The surface that this nanobody covers on a cytotoxin from Chloroflexota has two main parts. One is the N-terminal strand and the start of the following helix, which offer backbone hydrogen bonds and positively charged side chains. The other is a pair of strands joined by a short loop, where polar and nonpolar groups lie together.

Target sequence: MRVARTARFKKAWKHLNEEEKAIARKAIKNLAMDIRYPALRTKKVKGTEYIWEARVSHSLRMTFQIERDTILLRNIGRHDEALERP

Starting binder sequence: EVQLLESGGGEVQPGGSLRLSCAASGFTFSDYFMSWYRQAPGKQREWVSTIFQGGGTFYAESVKGRFTISRDNAKNTLYLQMSSLRAEDTAVYYCAKMKPGPIVDIDDEKDYDYWGQGTLVTVKP

Folding the sequences together gives this model.
């Protein structure tokens, strides 16, 4: 699947250190290959009809939505921070 | 040859409305993200809104709630309905086609490969 990034995702990305960025790149690659990739534990964000969360690492989450063949990355960060503004 | 032709610009009073159109040709319109950008005098071109192939929409904070992007894939046309216009909305508005590729940024003009000539919107003081 294709990946598109928002301004908010890019701003949040800049706050990640290099190790976190490396883990996040792998998670994004896996998400683009299979939204059901087991390590991602993809699930719907409560209170939304179209926003999903995926696990990047123990402490990091990312949020996205699906538009046909495209995954739109909306936010990334610590669990509480990413889900506060999904 | 890819062509994007904007129309519908003009002068309008504060609080007024305009509808911009962008006629697209030379590519499979329904396969691509389409965006509106604008450039005010003396400023850099800024992202306004994006619409996905499936109709999902995103807006810059400065226009959210006032502007509506839409597309008609059967007519190969992109639209921007502008309402509650303000003086700061005065700009040349551009239609832009997203590059093909596996990873893109919707708000980065470097990820758009074709641009229209623009249509001027002037909101009177």

Numbering is sequential along each chain and follows no antibody scheme. At the outset, the binder's CDR3 runs along target V3 to K10, while CDR1 and CDR2 mainly cover target Q65 to L72. All structures and binding effects described here are computed rather than measured. Each variant is made from, and compared with, the best design so far, called the template.

Following I103->E in CDR3, the complex is predicted to be more stable. The isoleucine only grazes target V3 and R5, whereas the glutamate lies against R5 and forms a salt bridge with it. Putting a little-used side chain to work in a charge pair probably explains the gain. This variant becomes the template.

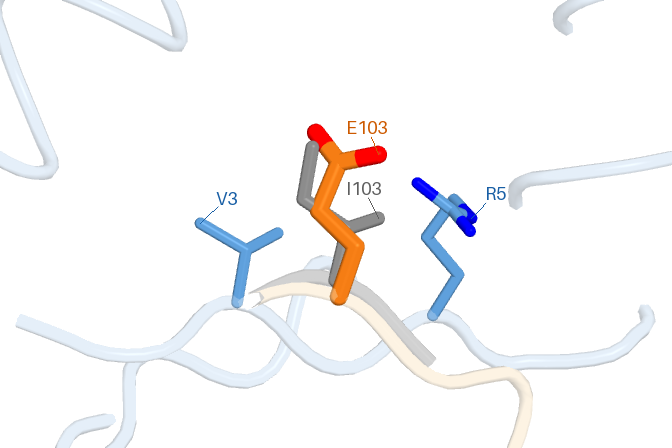
I103->E beside target V3 and R5, with the old side chain in gray, the new one in orange and target residues in blue. Only one of the repeated predictions is pictured each time, with dashes for its possible hydrogen bonds; the text follows the consensus of the predictions, so the two can differ.

Introduced into CDR2, G54->L gives a predicted affinity that is essentially conserved. The glycine has only marginal contact with target E67 and R68. The leucine rests on E67 and makes a backbone hydrogen bond to it, but these additions bring no clear benefit, and the template keeps its glycine.

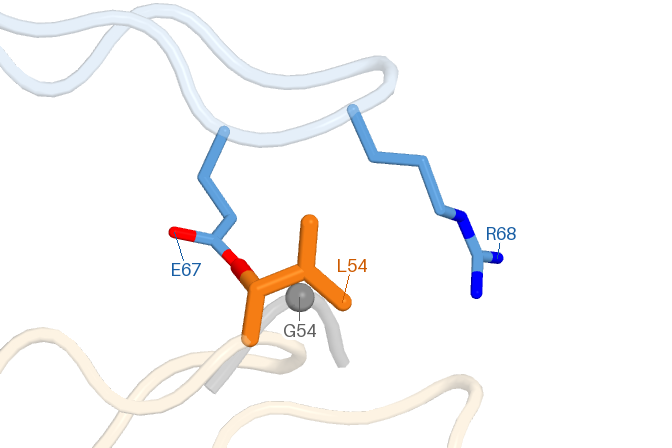
G54->L beside target E67 and R68.

The next substitution modeled is F33->Y in CDR1, and it appears to impair binding. The phenylalanine sits against target A4 and T70. The tyrosine hydrogen-bonds to T70 and reaches target R2, but leaves A4. The new polar interaction may not repay the lost nonpolar contact and the cost of stripping water from a hydroxyl group. The binder retains F33.

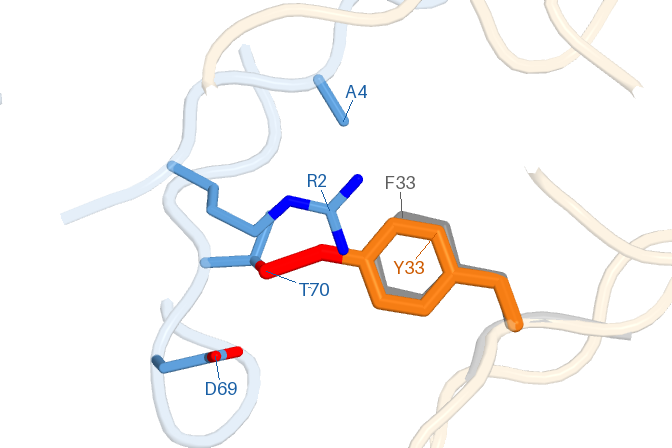
F33->Y among target R2, A4, D69 and T70.

By prediction, P100->Y in CDR3 is of little consequence for binding. The tyrosine lies against target R2, which the proline scarcely reaches. Meanwhile, a backbone hydrogen bond to target E67 passes from binder G56 to G54, and binder Q53 loses its bond to target D69. Gains and losses may roughly cancel, and the template is unchanged.

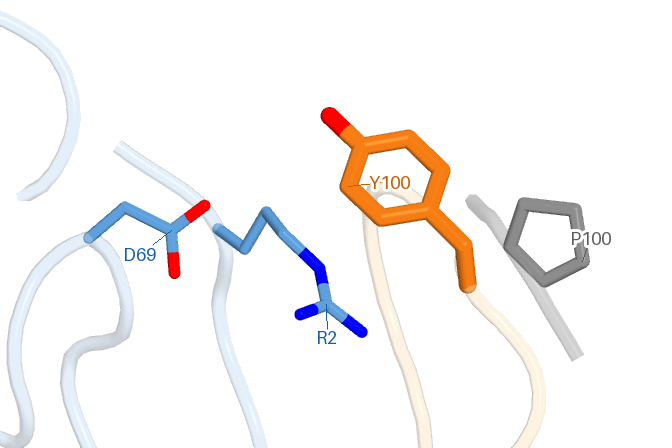
P100->Y with target R2 and D69.

The F52->W variant shows poorer predicted binding. In CDR2, the phenylalanine covers target E67 and L72, and the larger indole extends to Q65 and I66 as well. However, two hydrogen bonds disappear, from binder Q53 to target D69 and from the binder's G56 backbone to target E67. The extra bulk seems to disturb the surrounding loop, so F52 stays.

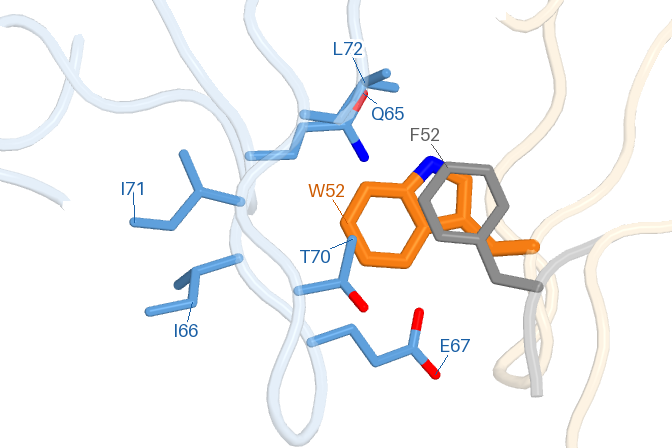
F52->W with target Q65, I66, E67 and L72.

Following G101->A in CDR3, the modeled complex is more stable. The contacts do not explain this, since the glycine makes a backbone hydrogen bond to target R2 and the alanine hardly meets that residue. One possibility is that alanine, having less backbone freedom, helps hold the loop in its binding conformation. A101 joins E103 in the template.

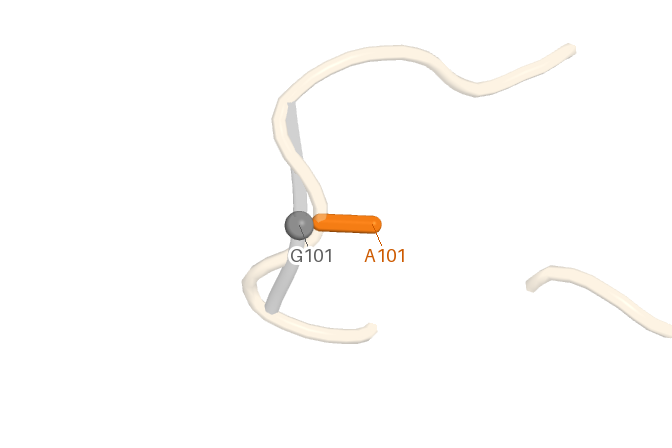
G101->A, with no target residue near enough to be drawn.

Introduced together, Q53->L and G54->L in CDR2 and P102->E and E103->W in CDR3 leave the predicted affinity about the same. Both leucines contact target E67 and bond to it through the backbone, while the glutamine's hydrogen bond to target D69 is lost. Binder E102 keeps the proline's backbone pairing with target V3, and W103 trades a salt bridge for packing against target V3, R5 and I28. Binder F58 also moves from target Q65 and L72 to R8, and binder K64 comes near that like-charged arginine. The individual effects cannot be separated, and the set is not adopted.

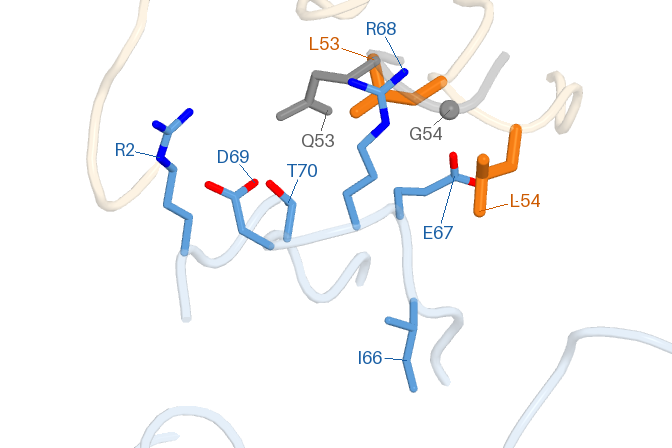
Q53->L and G54->L near target E67, R68 and D69.

Modeled on its own, D105->Q in CDR3 appears to weaken binding. The aspartate forms salt bridges with both target R5 and K10. The glutamine still touches both and hydrogen-bonds to the target backbone at R5 and T6, but a neutral amide is apparently a poor replacement for a carboxylate between two positive groups. The template keeps D105.

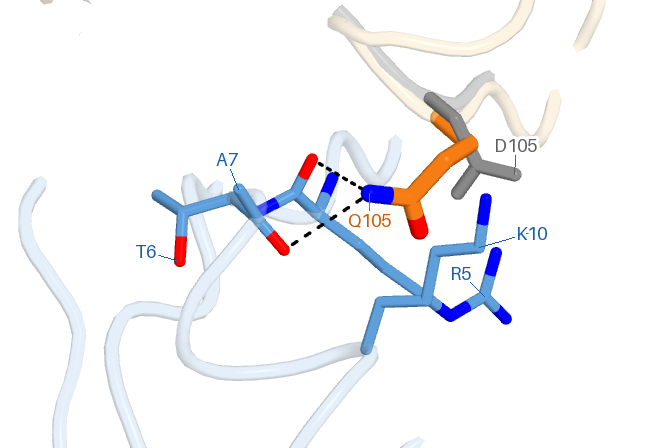
D105->Q with target R5, T6, A7 and K10.

The combination of D31->S and Y32->F in CDR1 with E103->L and D108->P in CDR3 amounts to a large predicted loss for binding. Two salt bridges vanish, from binder D31 to target R68 and from binder E103 to target R5, along with the backbone hydrogen bond from binder S30 to R68. The leucine does lie against target V3 and R5, but the other new residues only skim the surface. Lost charge pairing is a plausible cause, although no single substitution can be blamed. None is carried forward.

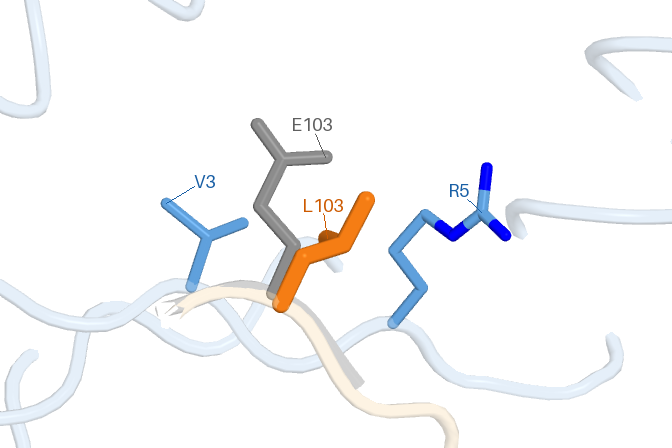
E103->L beside target V3 and R5.

The variant combining Q53->L, G54->L and G56->T in CDR2 with E103->Y in CDR3 shows better predicted binding. Both leucines make backbone hydrogen bonds to target E67, with L53 resting on target R68 and L54 on E67. Where binder G56 had little contact, the threonine hydrogen-bonds to target Q65 and E67. The tyrosine gives up the salt bridge to target R5 and lies on V3, while binder D107 settles against target K10.

The same two leucines appeared in an earlier set that made no clear difference, which suggests a role for T56 or Y103, but neither is tested alone. All four substitutions enter the template.

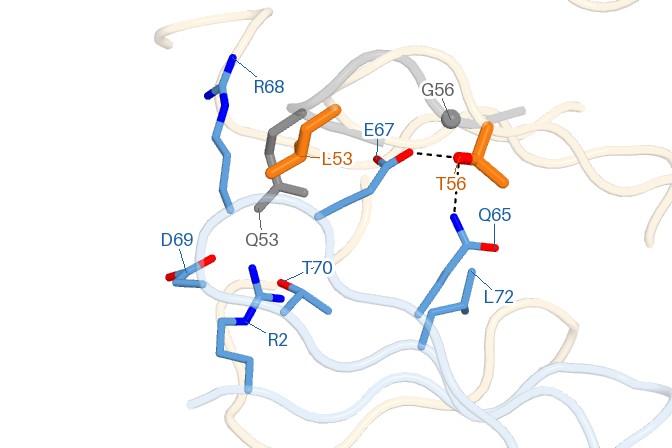
Q53->L and G56->T near target Q65, E67, R68 and D69.

Following F58->D in CDR2, the complex is computed to be more stable. The phenylalanine leans on target T6 and L72, whereas the aspartate merely brushes T6, so its own contacts do not account for the gain. Removing the ring may let other residues settle differently: binder T56 now reaches target Y50, and binder F33 exchanges target A4 for E67. D58 is carried forward.

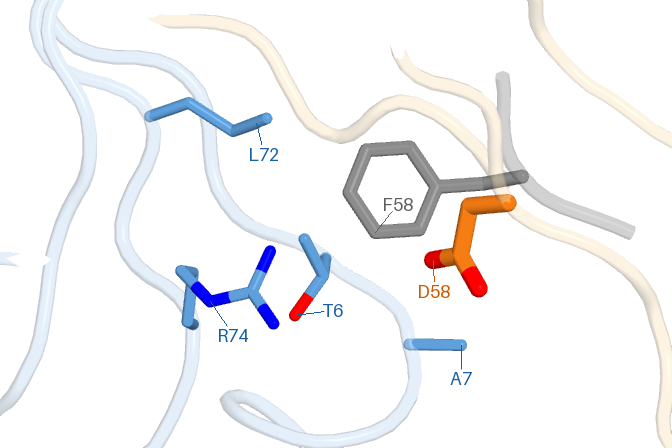
F58->D with target T6, A7, L72 and R74.

Introduced into CDR3, I106->D gives a predicted affinity that is severely compromised. The isoleucine pairs its backbone with that of target R5 and lays its side chain on T6. The aspartate does neither, the binder shifts on the target, and binder P102 and V104 lose their backbone bonds to target V3. A nonpolar side chain here probably helps seat the whole paired segment, where a carboxylate would favor water. I106 is retained.

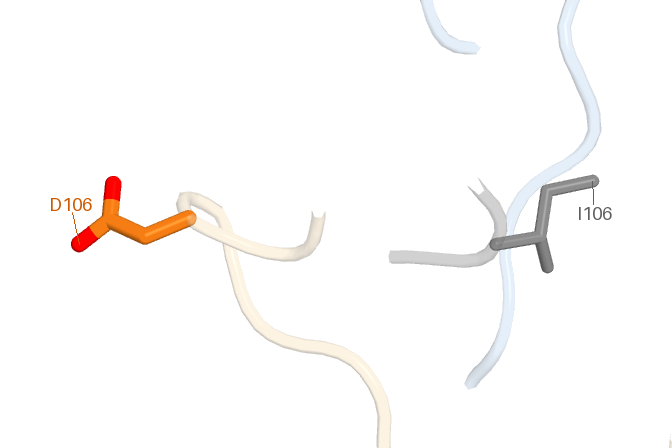
I106->D, with the old binder laid onto the new pose and no target residue near enough to be drawn.

When D105->N is modeled in CDR3, it appears to impair binding. Asparagine is close to aspartate in size and shape, and it still contacts target R5 and K10, but one hydrogen bond to R5 replaces both salt bridges. Taken with the glutamine result, this points to negative charge as the useful property at this position. The aspartate stays.

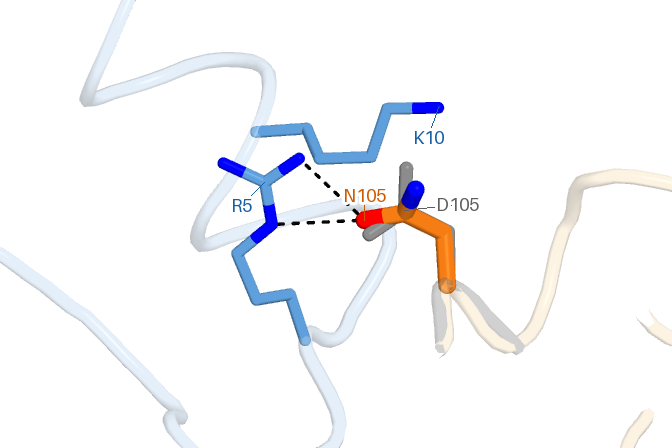
D105->N beside target R5 and K10.

V104->Q in CDR3 is, by prediction, a large loss for binding. The backbone hydrogen bonds to target V3 and R5 survive, but the valine's contact with target A4 does not, and a new contact between binder W47 and target A7 fails to compensate. Valine is compact, nonpolar and inclined to form strands, which likely suits this site better than a long polar chain does. The template keeps V104.

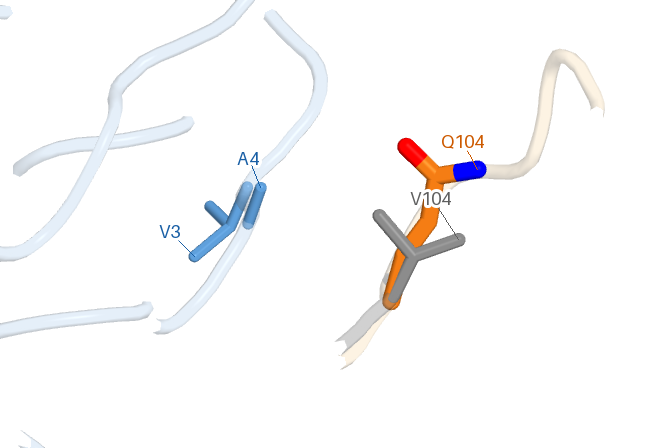
V104->Q beside target V3 and A4.

The variant carrying S30->F in CDR1, L54->V in CDR2, and P102->T and D105->L in CDR3 shows far poorer predicted binding. In the template, the first three positions make backbone hydrogen bonds to target R68, E67 and V3, respectively, and D105 bridges target R5 and K10. The variant cannot be placed reliably on the target, so its contacts are unknown. Losing the aspartate probably contributes, given the single substitutions there, but the other changes may matter too. The set is discarded.

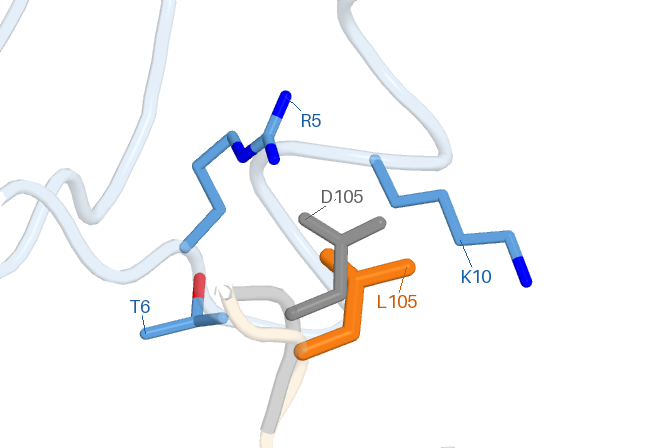
D105->L with target R5, T6 and K10.

Following A101->E in CDR3, the complex is expected to be less stable. Both side chains make only glancing contact with target R2, and the glutamate forms no salt bridge with it, so the contacts leave the loss unexplained. A nearby opposite charge does not guarantee a useful pair. The alanine remains.

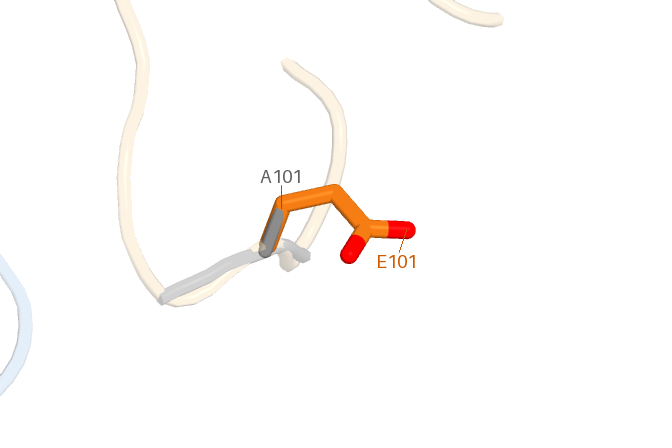
A101->E, with no target residue within drawing distance.

Introduced into CDR2, F52->R sharply lowers the predicted affinity. The phenylalanine lies across target E67 and L72. Although arginine could in principle pair with E67, the variant yields no dependable binding arrangement. Since tryptophan also fares worse, the site seems to prefer a nonpolar ring of moderate size, and F52 is kept.

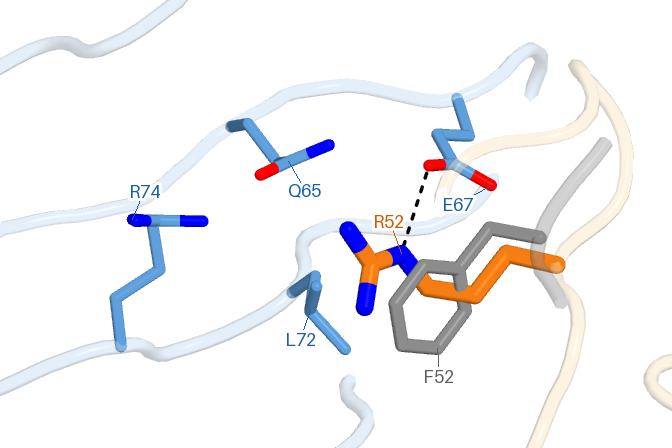
F52->R with target Q65, E67, L72 and R74.

The substitution modeled next is D107->L in CDR3, and it appears to impair binding greatly. Like the aspartate, the leucine contacts target A7 and K10, but it cannot form the salt bridge to K10. Other contacts rearrange as well: binder W47 and D58 engage target A7, while binder D105 no longer lies against target R5 and binder T56 leaves target Y50. The missing charge is the likeliest cause, and the template is unchanged.

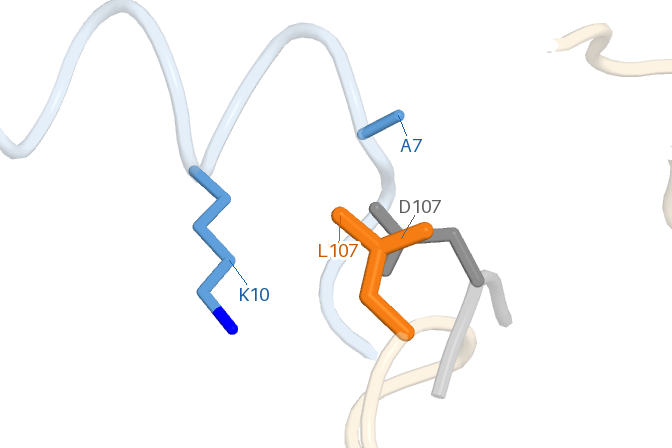
D107->L beside target A7 and K10.

The best design overall carries Q53->L, G54->L, G56->T, F58->D, G101->A and I103->Y. It is predicted to bind far better than the starting design, and its interface is modeled with confidence.

Final binder sequence: EVQLLESGGGEVQPGGSLRLSCAASGFTFSDYFMSWYRQAPGKQREWVSTIFLLGTTDYAESVKGRFTISRDNAKNTLYLQMSSLRAEDTAVYYCAKMKPAPYVDIDDEKDYDYWGQGTLVTVKP

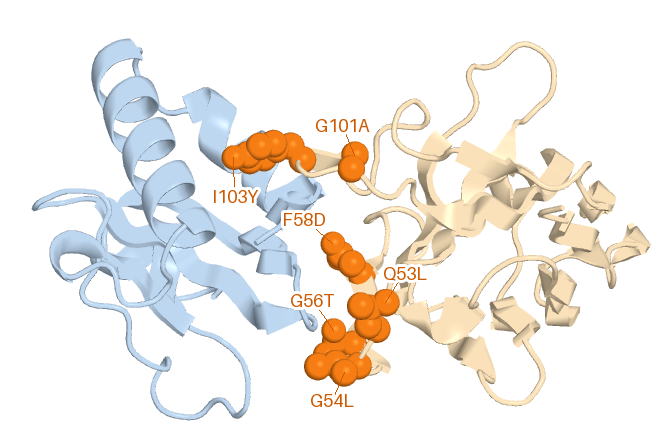
The final complex, with the target in pale blue, the binder in pale orange and side chains that differ from the start as orange spheres.

Against this target, the predictions favor a CDR3 that pairs its backbone with target V3 and R5 through binder positions 102, 104 and 106. They favor branched nonpolar side chains at 104 and 106, against target A4 and T6, and aspartates at 105 and 107 to meet the positive patch of target R5 and K10. Alanine is the best residue tried at binder position 101, while 103 accommodates either glutamate or, alongside the CDR2 substitutions, tyrosine.

On the other part of the surface, the predictions favor phenylalanines at binder positions 33 and 52, over target T70 and L72, and aspartate in preference to phenylalanine at 58. Binder L53, L54 and T56, supported only as part of a set, surround target E67 with hydrogen bonds, and binder S30 and D31 engage target R68. The changes to avoid in the binder are neutralizing 105 or 107, making 104 or 106 polar, and replacing F33 or F52 with a larger or more polar side chain, even one that reaches more of the target.